# Refining a nanobody against the ferric uptake regulation protein

The target, ferric uptake regulation protein from Pseudomonadota: MYDGDYALRQEDLVRLLESRGVTPTEQRLEVGKVVLRQPQHLSADEILAEVNREQARVSKATVYNTLKLFVERGLVREINVDPTRMIYDSTTRPHHHFYNSDSGRLYDIEPGAVEISAMPRLPDGTVEDGVEVIIRIRNRP

The starting nanobody: QLQLVESGGGLVQAGGSMRLSCAASRNIEFIIMGWHRQAPGKQRELVAKILFSSTHYADSVKGRFTISRDNTKNTVYLQMNSLKVEDTAVYYCAALEIFDWRKYWGQGTQVTVSS

The site includes a helical stretch of the target from Glu11 to Arg20 and loops around Tyr6, Pro39 and Thr92. The binder's CDR1 and CDR2 meet the helix, while CDR3 reaches from the helix to the loops. Numbering is sequential along each chain and follows no antibody scheme. All structures and binding outcomes here are computed rather than measured.

## 1. I98N and W101L

The I98N/W101L variant, set against the starting design, is a far weaker predicted binder. Originally, Ile98 rests on target Leu16, while Trp101 lies among target Tyr2, Leu36, Gln38, Pro39 and Thr91 and hydrogen-bonds to the Ser90 backbone. The variant cannot be placed reliably on the target. Lost hydrophobic contact is a plausible cause, though either mutation could be responsible. Neither is kept.

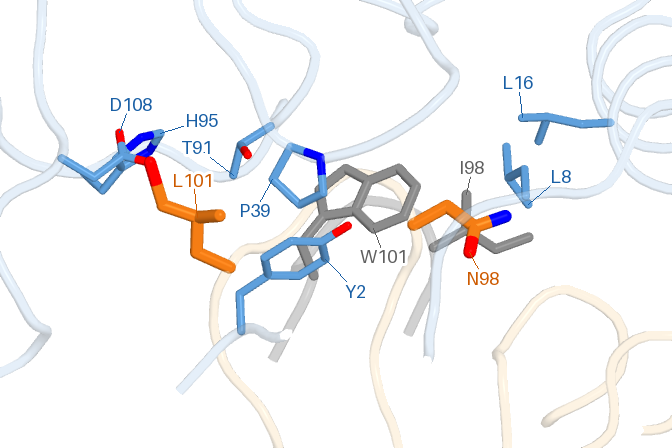
W101L and I98N, with old side chains gray, new ones orange and target residues blue, including Tyr2, Leu16 and Pro39. In every panel, a dashed line is a polar contact in that particular model; the text counts only contacts that most of the models share.

## 2. F30Y, L96F and F99L

Swap in F30Y, L96F and F99L, and the nanobody ends up a stronger predicted binder. Tyr30 still meets target Ser19, and Phe96 brings an aromatic ring to target Tyr6. Leu99 gives up target Leu16 and Arg20 but keeps Leu75 and Thr92, adding a hydrogen bond from its backbone to the latter. Aromatic packing may help, but no mutation is isolated. This becomes the best design so far.

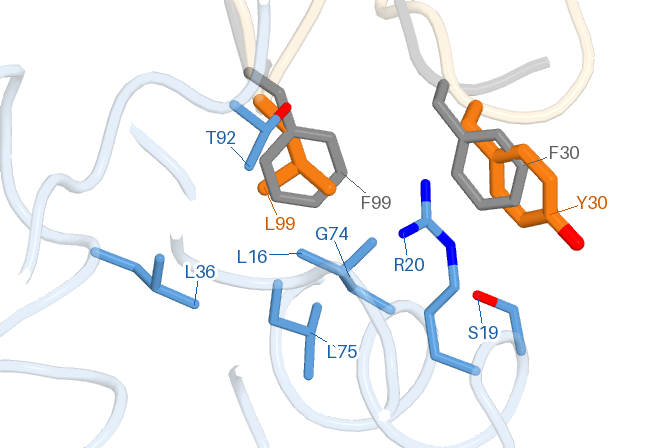
F99L and F30Y with target residues including Leu16, Ser19, Leu75 and Thr92.

## 3. W101F

What W101F produces is weaker predicted binding. Phenylalanine retains much of the packing but no longer reaches target Leu36 or Arg37, and it has no NH to donate to the Ser90 backbone. The indole's size and hydrogen bond probably both matter, and Trp101 stays.

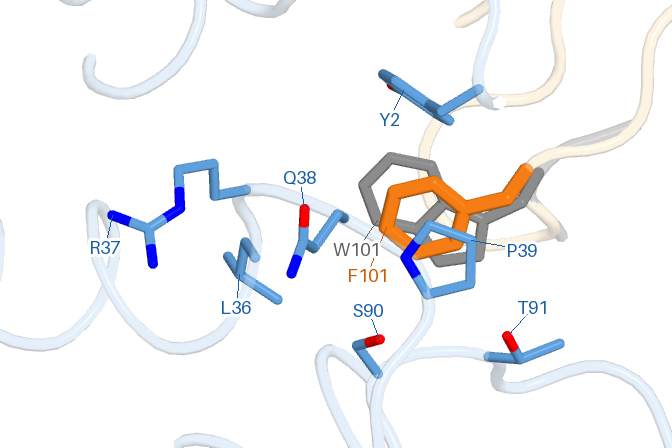
W101F with target residues including Leu36, Arg37 and Ser90.

## 4. K49H and F52W

The K49H/F52W variant is predicted to bind more weakly than the best design so far. His49 trades lysine's hydrogen bond to the target's Asp5 backbone for contact with Tyr6. Trp52 spreads beyond target Arg15 onto Asp12 and Leu16. Broader packing may fail to repay the lost bond, or the larger ring may itself fit poorly. Both mutations are dropped.

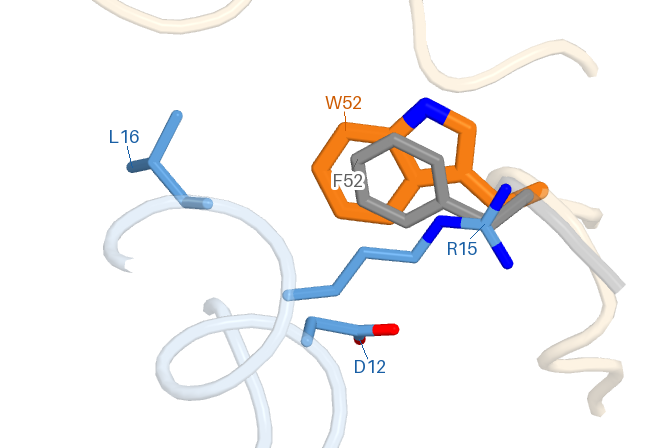
F52W beside target Asp12, Arg15 and Leu16.

## 5. K103H

Swap in K103H and the nanobody is expected to bind much like the best design so far. Histidine preserves contact with target Tyr6 but loses the salt bridge to Asp3, suggesting that this charge pair contributes little. Lys103 is retained.

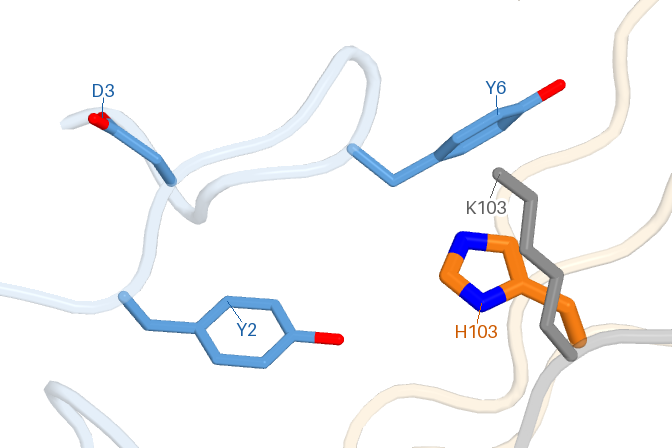
K103H beside target Tyr2, Asp3 and Tyr6.

## 6. Y30Q, F96E and W101F

Together, Y30Q, F96E and W101F produce far weaker predicted binding. No dependable bound structure emerges, so the new contacts are unknown. W101F is already unfavorable alone, and replacing the ring against target Tyr6 with a charged glutamate may compound the loss. The effect of removing Tyr30 from target Ser19 cannot be separated. None is kept.

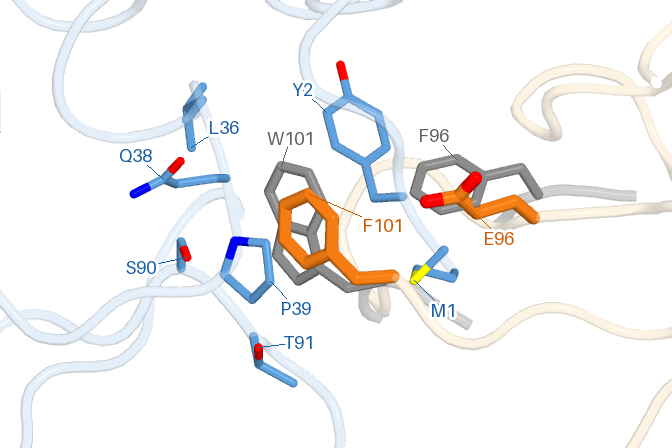
W101F and F96E with target residues including Tyr2, Pro39 and Ser90.

## 7. F96W, L99V and R102Q

The F96W/L99V/R102Q variant, set against the best design so far, is a much weaker predicted binder. The replaced residues touch target Tyr6, the Leu75/Thr92 patch and Arg93, respectively, but the variant's placement is uncertain. Tryptophan may be too bulky or valine too short, although no contacts confirm either idea. The variant is discarded.

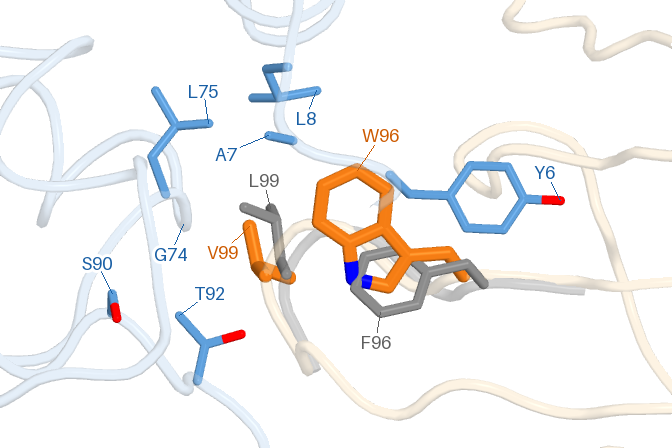
L99V and F96W with target residues including Tyr6, Leu75 and Thr92.

## 8. R102L and K103N

With R102L and K103N, the nanobody ends up a weaker predicted binder. Leu102 stays against target Arg93 and removes a nearby like charge. Asn103 leaves target Asp3 and Tyr6 to hydrogen-bond with the Met1 backbone. Because K103H tolerates losing the salt bridge, the lost Tyr6 contact is a likelier cause, though Leu102 may contribute. Neither is carried forward.

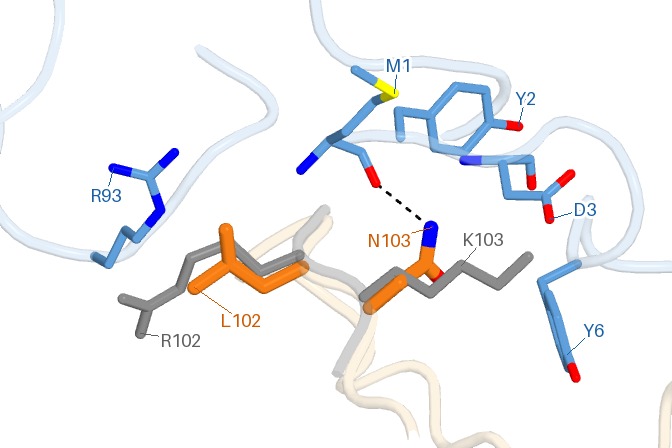
K103N and R102L with target residues including Met1, Asp3, Tyr6 and Arg93.

## 9. Y30V

Y30V leaves predicted binding essentially unaltered. Tyrosine rests on target Ser19, whereas valine only grazes Ser19 and Arg20, and binder Phe52 now reaches that serine. A ring at position 30 seems dispensable here, but with no gain, Tyr30 stays.

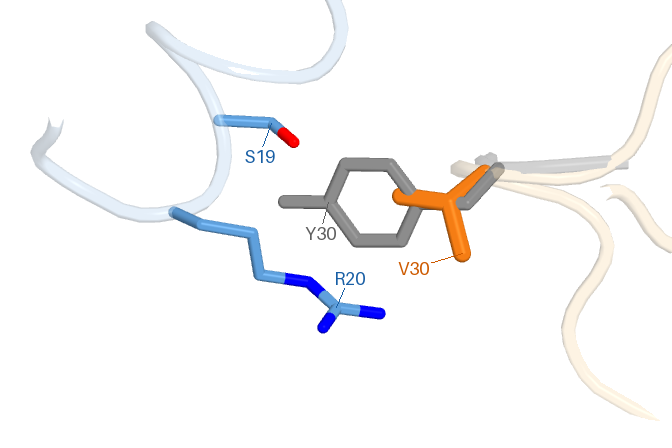
Y30V beside target Ser19 and Arg20.

## 10. F52L and H56Y

The F52L/H56Y variant is a stronger predicted binder than the best design so far. Leu52 maintains contact with target Arg15, while Tyr56 lies against target Arg9, where histidine had no consistent partner. Nearby, binder Ser54 gains contact with target Glu11, and the binder's Thr55 backbone hydrogen-bonds to target Arg9. Aromatic rings pack well against arginine, which may explain the gain, but neither mutation is tested alone. Both are carried forward.

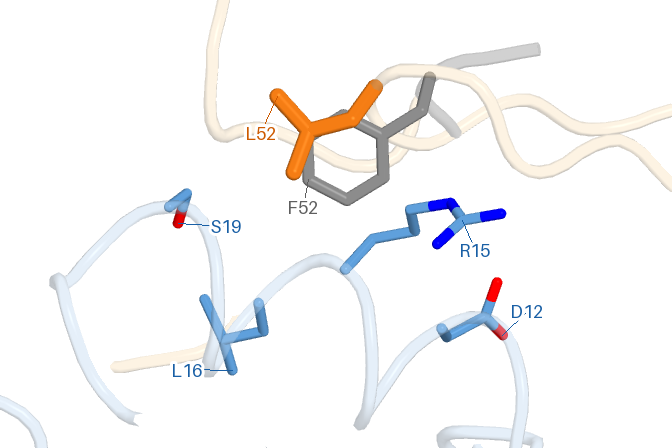
F52L beside target Asp12, Arg15, Leu16 and Ser19.

## 11. I98W and L99P

Introduce I98W and L99P, and predicted binding ends up far weaker. Trp98 adds target Leu36 and Leu75 to isoleucine's contacts with Leu8 and Leu16. Pro99, however, touches target Arg20 instead of Leu75 and Thr92, and the backbone hydrogen bond to Thr92 disappears. Proline's rigid ring and missing amide hydrogen could explain this, as could crowding by Trp98. Both are dropped.

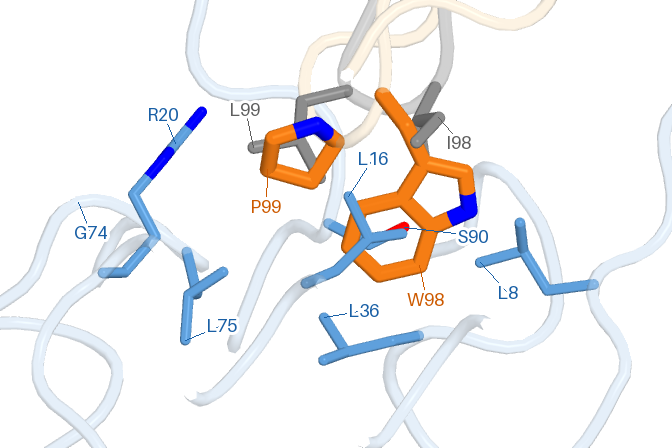
L99P and I98W with target residues including Leu8, Leu16, Arg20 and Leu75.

## 12. L99F

What L99F produces is tighter predicted binding. The restored phenylalanine reaches target Leu16 while preserving contact with Leu75 and the backbone bond to Thr92. Binder Tyr30 also gains target Leu16 and Arg20. The ring appears to fill this hydrophobic patch better, which suggests that variant 2 improves despite F99L. This becomes the best design so far.

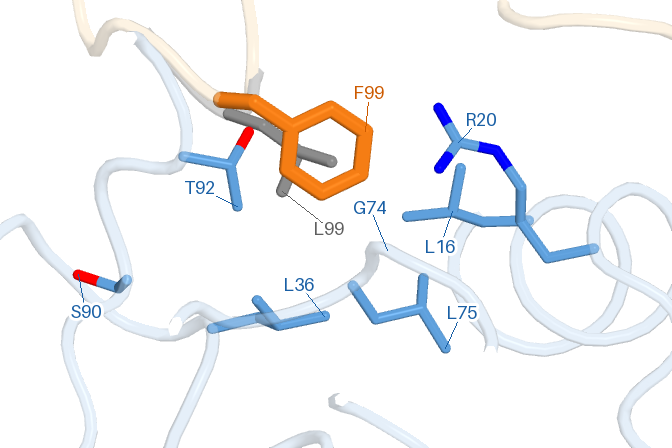
L99F with target residues including Leu16, Leu75 and Thr92.

## 13. L51V

The L51V variant, compared with the best design so far, is a weaker predicted binder. Both side chains touch target Asp12, so that contact does not explain the result. Neighboring changes may: binder Leu52 loses target Ser19, and binder Ser54 leaves target Arg9 and Glu11 to hydrogen-bond with Arg15. Leu51 stays.

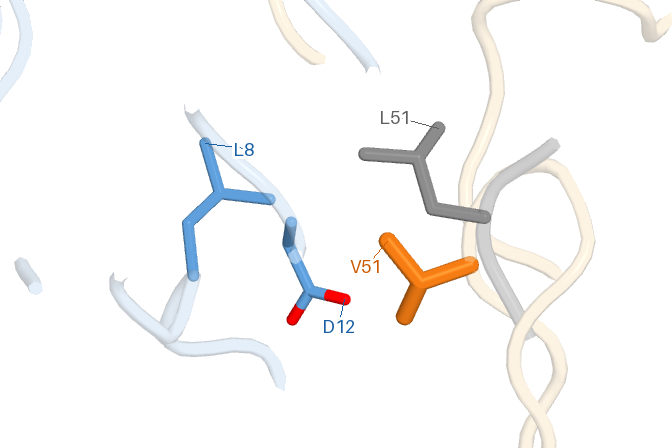
L51V beside target Leu8 and Asp12.

## 14. W101L

Swap in W101L alone and the nanobody ends up a far weaker predicted binder. Of tryptophan's broad set of target partners, leucine retains only Pro39, and the hydrogen bond to Ser90 is gone. This mutation could therefore account for much of the loss in variant 1. Trp101 is retained.

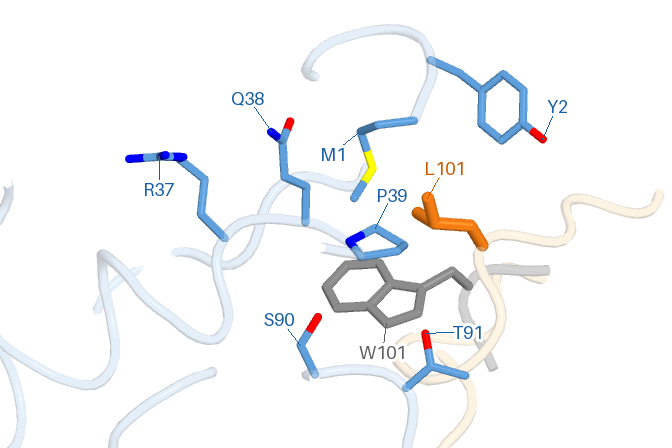
W101L with target residues including Tyr2, Pro39 and Ser90.

## 15. F96Y

F96Y produces much weaker predicted binding. Phe96 sits against target Tyr2 and Tyr6, whereas Tyr96 merely brushes target Met1. The nanobody shifts, and its Ile32 and His36 lose their packing and hydrogen bond, respectively, with target Tyr6. The added hydroxyl probably lacks room or a polar partner in the original arrangement. Phe96 stays.

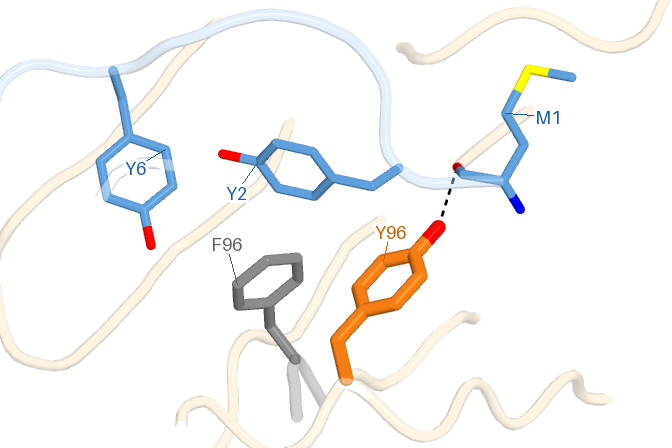
F96Y beside target Met1, Tyr2 and Tyr6.

## The resulting design

Variant 12 is the best overall. It carries F30Y, F52L, H56Y and L96F and is predicted to bind far better than the start, with a confidently modelled interface.

Its sequence: QLQLVESGGGLVQAGGSMRLSCAASRNIEYIIMGWHRQAPGKQRELVAKILLSSTYYADSVKGRFTISRDNTKNTVYLQMNSLKVEDTAVYYCAAFEIFDWRKYWGQGTQVTVSS

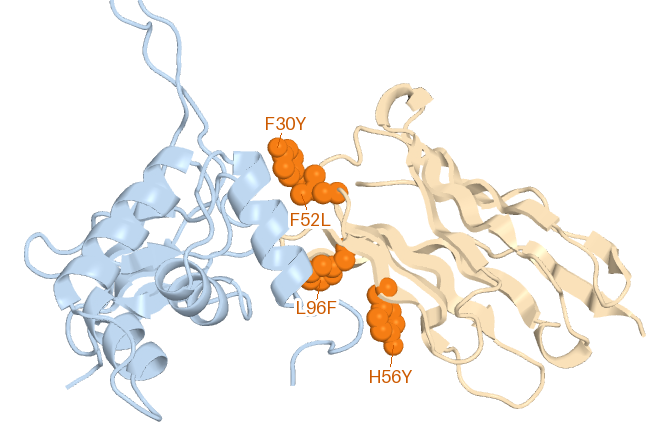
The final complex, with the target pale blue, the binder pale orange and side chains that differ from the start as orange spheres.

## What this target wants from a binder

The predictions favor an aromatic CDR3. Binder Trp101 supplies a broad ring and a hydrogen bond to the target's Ser90 backbone. Phe96 offers a nonpolar ring to target Tyr2 and Tyr6, and Phe99 spans target Leu16 and Leu75 while its backbone pairs with Thr92. In CDR2, the predictions favor Leu51 and, as a pair, Leu52 and Tyr56 against target Arg15 and Arg9. Binder position 30 tolerates valine, and position 103 tolerates histidine, which keeps contact with target Tyr6.

The predictions argue against shrinking binder Trp101 or Leu51 and against adding a hydroxyl to Phe96. Glutamate or tryptophan at 96, asparagine or tryptophan at 98, and valine or proline at 99 also warrant caution, although each is seen only alongside other mutations.